Researcher: The binder covers a patch of helices and loops where aromatic and aliphatic side chains lie among charged ones. The target is a protein-glutamate methylesterase/protein-glutamine glutaminase from Actinomycetota: MSVRVFIVDDNTGFREEIRALLTEQGLEVVGGAGSSTEALRQIAELRPDVALIDIDLSGESGFELARQVSDQPEKAALTRLILISTHDAAEYAELIETSPAIGFLAKTELSAERIRRMLTDLDDRAAEAS

The starting design is a 66-residue minibinder that engages it through two helices: SEREEALKILREIFKRLKKAYIAVGKKIRELRKSGGDPRVIEALDELSKILINSIFTTGKLIRALQ

Structure prediction before any mutation:
Amino acid sequence: MSVRVFIVDDNTGFREEIRALLTEQGLEVVGGAGSSTEALRQIAELRPDVALIDIDLSGESGFELARQVSDQPEKAALTRLILISTHDAAEYAELIETSPAIGFLAKTELSAERIRRMLTDLDDRAAEAS
Amino acid sequence: SEREEALKILREIFKRLKKAYIAVGKKIRELRKSGGDPRVIEALDELSKILINSIFTTGKLIRALQ
Repeated sequence: MSVRVFIVDDNTGFREEIRALLTEQGLEVVGGAGSSTEALRQIAELRPDVALIDIDLSGESGFELARQVSDQPEKAALTRLILISTHDAAEYAELIETSPAIGFLAKTELSAERIRRMLTDLDDRAAEAS
Repeated sequence: SEREEALKILREIFKRLKKAYIAVGKKIRELRKSGGDPRVIEALDELSKILINSIFTTGKLIRALQ
């Protein structure tokens, strides 16, 4: 079964590059958006397994977008959130820790393996809790 | 040195901006859940946007001087 991925980044070229990379690596990229408003709408419609959210969305906060997705009860239960950035996780550790995201990836480290590993670790923890 | 002193100031500002952003975000969530005043929520949303952009800018300045 292919993991369904949604990409939120205001850089159209980057979205196309990551779509191609993740598709080649066996994930299904079901859509993307360049703004918070469009991302909220499409995530609700497409119900991806994971949303990759750039923390800097040209004057909008990806941290706030992640929170908004999570605060929608049905959608928060279905879509996992991974924050992405050109910057090191250490600079934003406090913000990442207070976010509903399951993890953070530097854009240079983005890969299907890293995404699958984060999802597998989460599922293992959920299975143990139930 | 002047560079090291500037970095110390920038790192302190960076830290304080992140704390403010977290506090503002928490307050916005509380007000939305309790049905708070829409004008207050809108003002805090504007502040939140200013804070996150300042955080990103300050981070870039720190890296430029390191």

Modeller: Every structure and outcome here comes from a computational prediction, with no binding measured.

Researcher: What does F14L/K18Y/Y21F/R29Q do to the binder's first helix?

Modeller: F14 grazes target E91, K18 hydrogen-bonds to that residue's backbone, Y21 bonds to target S61, and R29 lies against target R67. The variant scores far below the start. It has no reliable placement, so lost hydrogen bonds are only a possible cause.

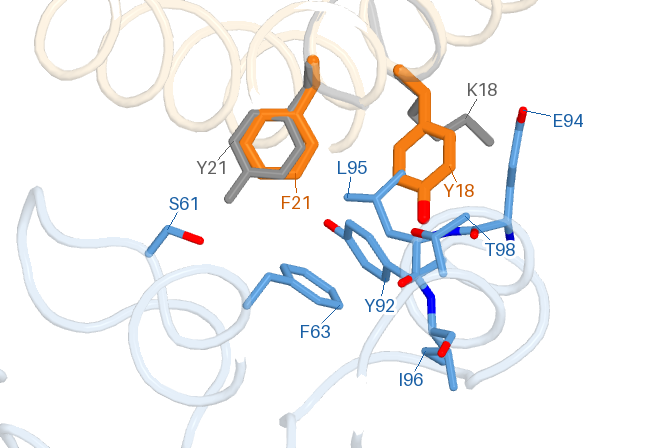
K18Y/Y21F overlaid on the earlier pose, with old side chains gray, new ones orange and target residues, including S61, F63 and L95, blue. Each close-up shows one of several predicted models, with close polar atoms joined by dashes; the description keeps to bonds found in a majority of the models.

Researcher: And K19T/Y21W/I52G?

Modeller: K19 brushes target E94, while Y21 and second-helix I52 both meet target S61 and F63. This scores below the start. Its placement is uncertain too, and no single change can be blamed.

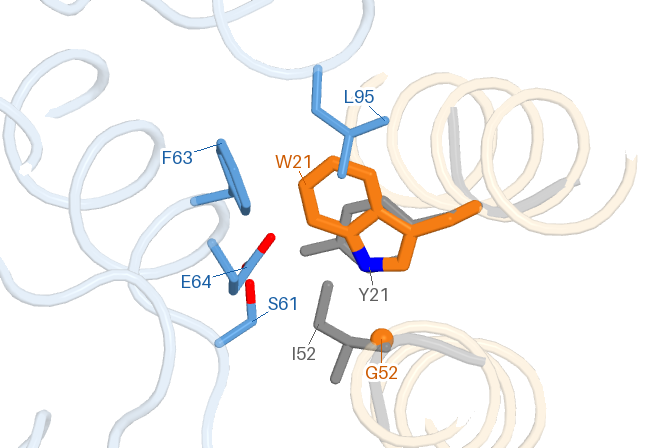
Y21W/I52G overlaid on the earlier pose, near target S61, F63 and E64.

Researcher: What about A6I/I52G/F56I?

Modeller: A6 has no stable contact, I52 rests on target S61 and F63, and F56 on target I55, D56 and Y92. Predicted to bind much more tightly, this becomes the working design. I6 finds no steady partner, G52 skims the surface, and I56 meets target D56, G59 and S61. Binder Y21 switches its hydrogen bond from target S61 to E64, and binder R32 gains a salt bridge to target D71. Smaller side chains may let the helices settle differently, though no change is isolated.

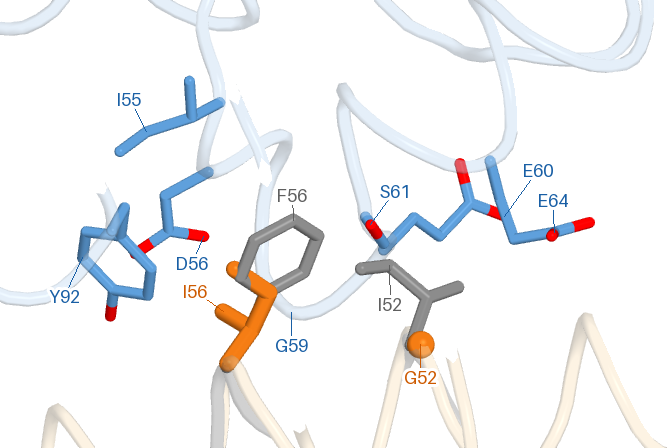
F56I/I52G near target D56, G59 and S61, with the old binder overlaid on the new pose.

Researcher: How does G52V compare?

Modeller: G52 lightly touches target S61 and E64. Valine scores far below the working design. It presses against target S61 and F63, while binder Y21 loses its contact with target F63 and its bonds to E64. Bulk here probably props the helices away from those partners.

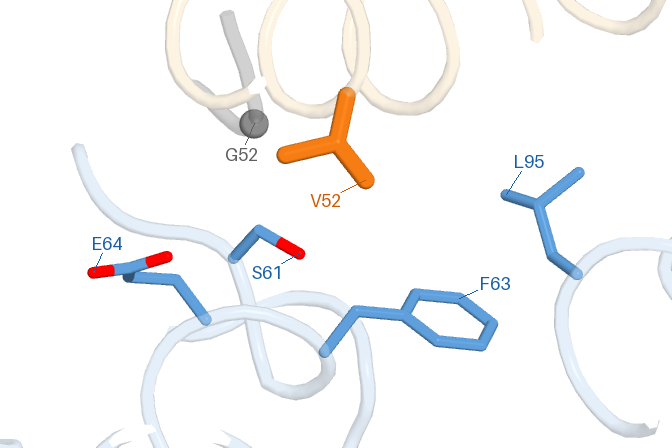
G52V beside target S61, F63, E64 and L95.

Researcher: And I55Y, one helical turn along?

Modeller: Binder I55 leans on target L95. Predicted binding is much weaker with tyrosine. The ring reaches target F63, Y92 and L95, and it hydrogen-bonds to target S61, so the contacts do not explain the drop.

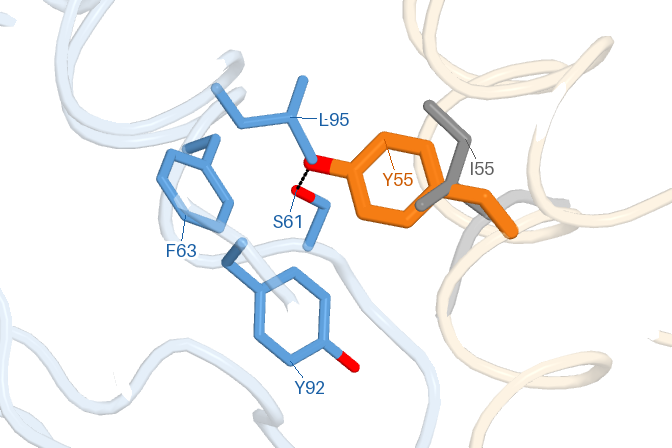
I55Y among target S61, F63, Y92 and L95.

Researcher: What happens with D45H?

Modeller: On the second helix, D45 forms a salt bridge with target R67 but sits near the like-charged target D71. The variant scores below the working design. Histidine offers R67 a hydrogen bond, probably a poorer substitute for charge pairing, and binder R63 loses its bridge to target E91.

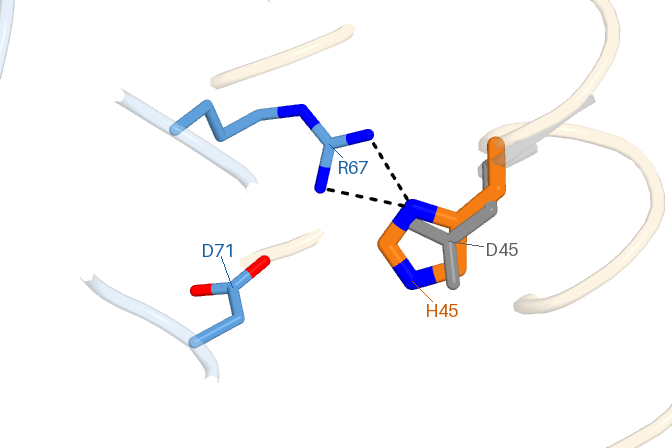
D45H with target R67 and D71.

Researcher: What about reversing a charge with R63E?

Modeller: Binder R63 pairs with target E91. The score is about level, and the working design keeps arginine. Glutamate rests against target H87 and hydrogen-bonds to it, which may offset the lost bridge.

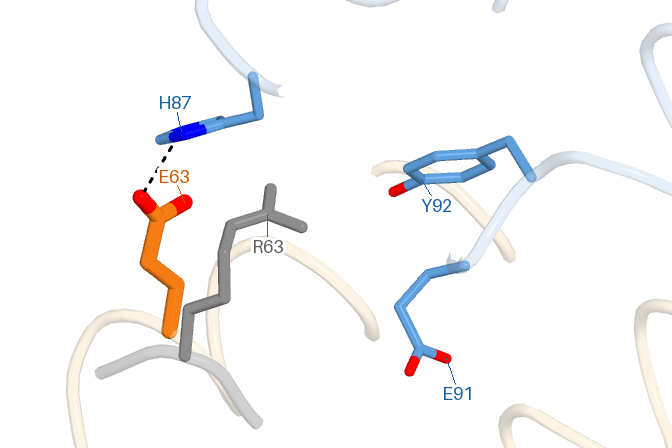
R63E near target H87, E91 and Y92.

Researcher: And I28L/S48E/N53D?

Modeller: I28 grazes target R67, S48 hydrogen-bonds to target E64 and R67, and N53 bonds to the backbone of target S61. Together the changes score far below the working design. L28 has no steady contact, E48 bridges to target R67, and D53 bonds to target S61, but binder Y21 loses its hold on target F63 and E64. Added negative charge may suit this acidic neighbourhood poorly.

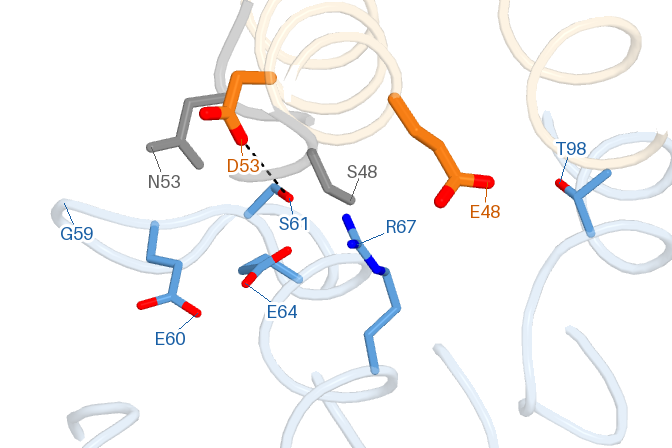
S48E/N53D near target E60, S61, E64 and R67.

Researcher: How does K49V fare?

Modeller: K49, on the second helix, only brushes target E64 and Q68. The variant is predicted to bind more tightly and is carried forward. Valine nestles against target E64, suggesting that a compact side chain serves better than a flexible lysine making no salt bridge.

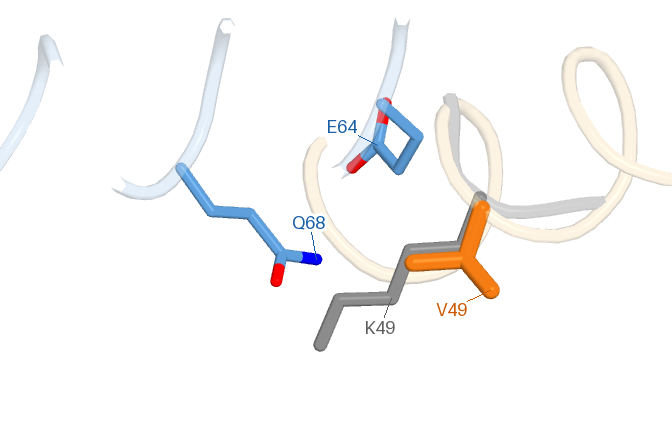
K49V beside target E64 and Q68.

Researcher: What does Y21K do?

Modeller: Y21 lies against target F63 and L95, hydrogen-bonding to the backbone of target F63 and E64 and to the E64 side chain. Lysine scores far below tyrosine. Only the L95 contact survives, and binder S48 and R32 lose their polar links too. The ring and hydroxyl seem to position much of the interface.

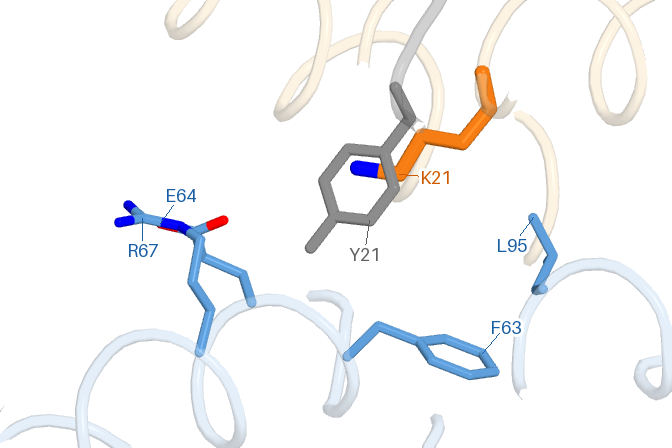
Y21K among target F63, E64, R67 and L95.

Researcher: And E2N/I55V/T57I/G59Q?

Modeller: Binder E2 and T57 have no steady partners, I55 touches target L95, and binder G59 skims target Y92. This scores above the working design and replaces it. Q59 hydrogen-bonds to target E91 and lies against Y92, V55 and I57 touch the target lightly, and N2 stays unengaged. Binder F14 gains contact with target E91, and binder I56 with target F63 and Y92. Glutamine's reach plausibly helps, but the changes arrive together.

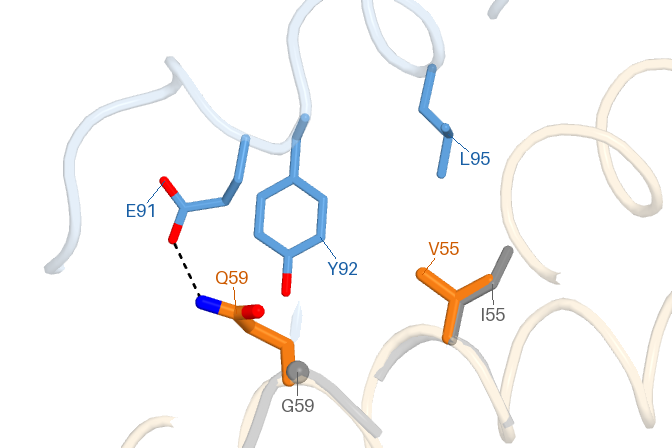
I55V/G59Q near target E91, Y92 and L95.

Researcher: What about K33R/V49K/G52I/V55I?

Modeller: K33 has no lasting contact, V49 meets target E64, G52 grazes target S61, and V55 brushes target Y92 and L95. The variant is predicted to bind much more weakly. R33 remains unengaged, K49 still meets target E64, and binder I55 leans on target L95. I52 covers target S61, F63 and L95 while binder Y21 loses F63, which, as with G52V, suggests crowding.

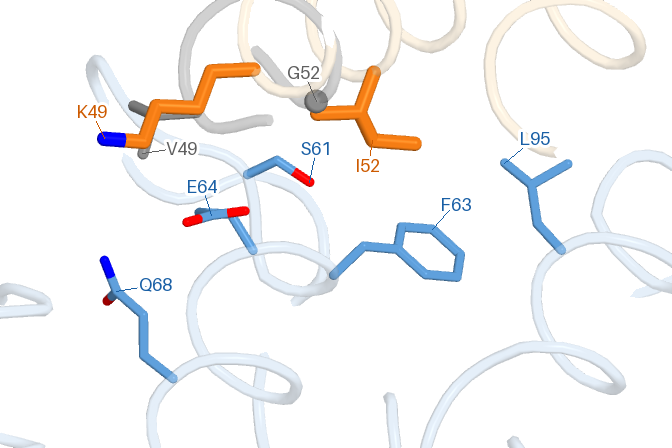
G52I/V49K beside target S61, F63, E64 and Q68.

Researcher: And Y21W on its own?

Modeller: Y21 now sits against target F63, E64 and L95, with its backbone bonds in place. Tryptophan scores far below it. The larger ring keeps those neighbours and a bond to the E64 side chain, but the backbone bonds vanish, and binder F14 and K18 lose contacts with target E91. Tyrosine's hydroxyl geometry probably matters more than aromatic size.

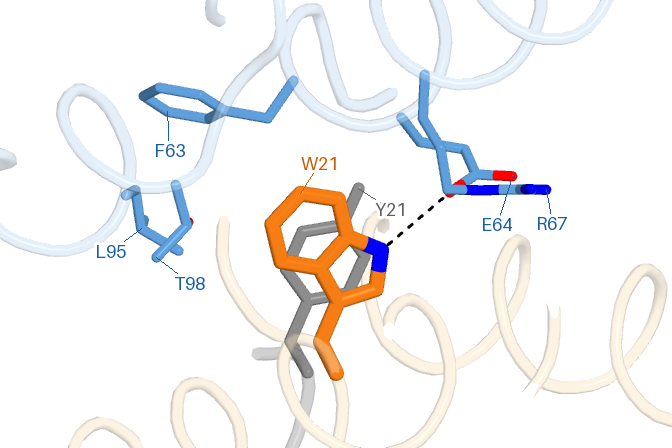
Y21W among target F63, E64 and L95.

Researcher: How about K18M/D45Q/V49Y/R63S?

Modeller: K18 bonds to the backbone of target E91, D45 pairs with target R67, V49 touches target E64, and R63 pairs with target E91. The score falls far below the working design's. No dependable pose emerges. Removing several charged partners may contribute, as may the bulkier tyrosine.

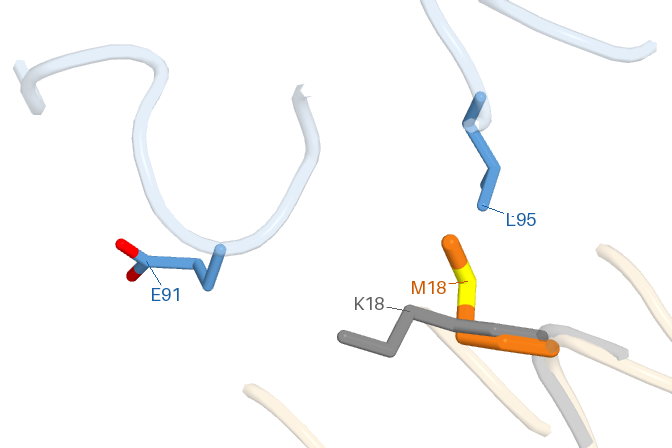
K18M overlaid on the earlier pose, near target E91 and L95.

Researcher: And G52I/I56F/Q59G?

Modeller: G52 skims target S61, I56 fits among target I55, D56, G59, S61, F63 and Y92, and Q59 engages target E91 and Y92. Much weaker binding is predicted. I52 presses on target S61 and F63, F56 misses target D56 and G59, and the new glycine has no steady contact. Binder Y21 loses its backbone bonds, again consistent with crowding, though the blame cannot be divided.

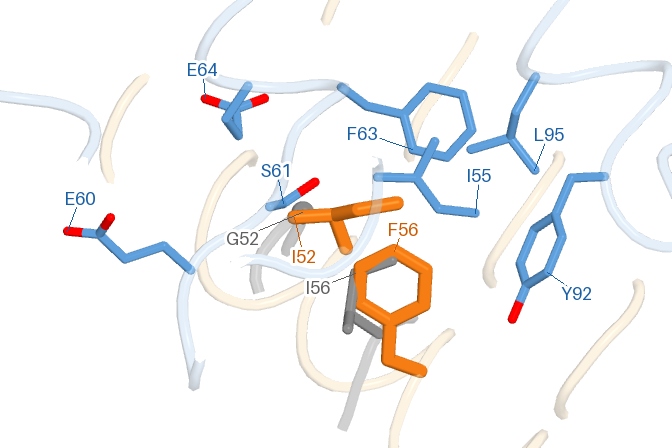
I56F/G52I near target I55, S61, F63 and Y92.

Researcher: What does I57T do?

Modeller: I57 just reaches target G59. The two score about the same, so isoleucine stays. Threonine makes the same glancing contact, suggesting this position contributes little.

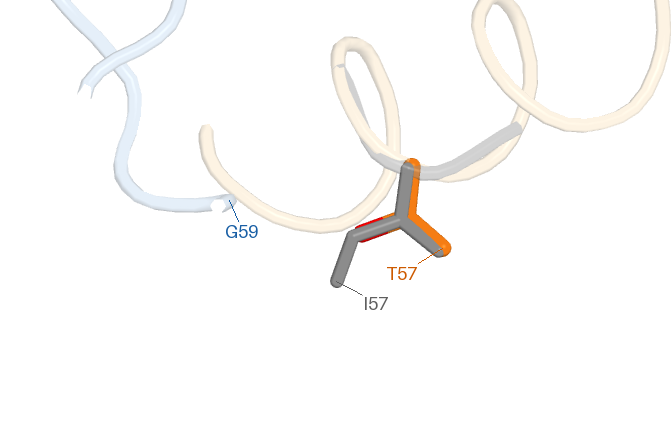
I57T beside target G59.

Researcher: And S48Y?

Modeller: S48 hydrogen-bonds to target E64 and R67. This variant scores far below the working design. Tyrosine lies against R67 without either bond, and binder Y21 loses its backbone bonds and its contact with target F63. The site probably needs something small and polar.

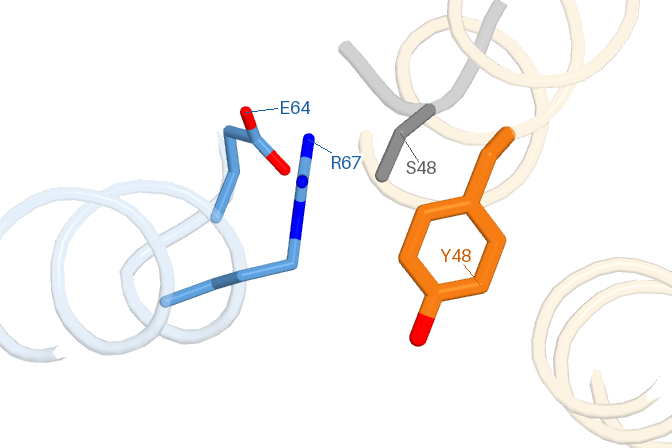
S48Y with target E64 and R67.

Researcher: Which design comes out best overall?

Modeller: The one carrying E2N/A6I/K49V/I52G/I55V/F56I/T57I/G59Q, which scores far above the start and has a confidently predicted interface: SNREEILKILREIFKRLKKAYIAVGKKIRELRKSGGDPRVIEALDELSVILGNSVIITQKLIRALQ

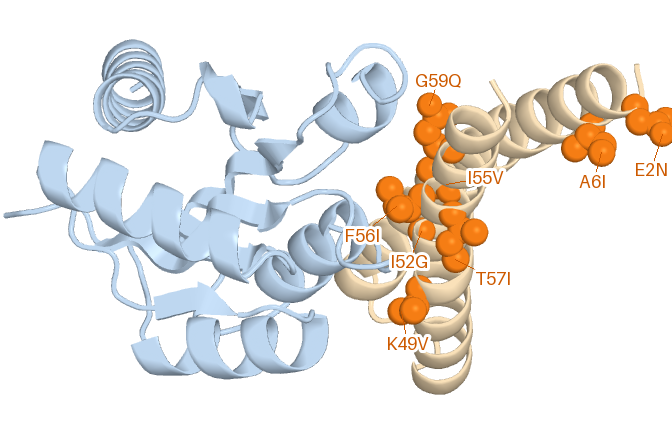
The final complex, with the target pale blue, the binder pale orange and side chains that differ from the start as orange spheres.

Researcher: So what does this target want from a binder?

Modeller: The predictions favor tyrosine at binder position 21, with its ring against target F63 and L95 and its hydroxyl bonding to the backbone of target F63 and E64. The second helix appears to make room for that fit with glycine at 52, a small hydrogen-bonding serine at 48 and compact valine at 49. An acidic residue at 45 suits target R67.

The best-scoring combination also has isoleucine at 56 against the target's loops, I22 against target E94, L95 and T98, and binder F14, K18 and Q59 around target E91, though their separate contributions are unresolved. Binder positions 57 and 63 tolerate the single changes tried.

The predictions argue against replacing Y21, enlarging 48 or 52, or putting tyrosine at 55. New contacts repeatedly fail to compensate when Y21 loses its bonds to the target backbone.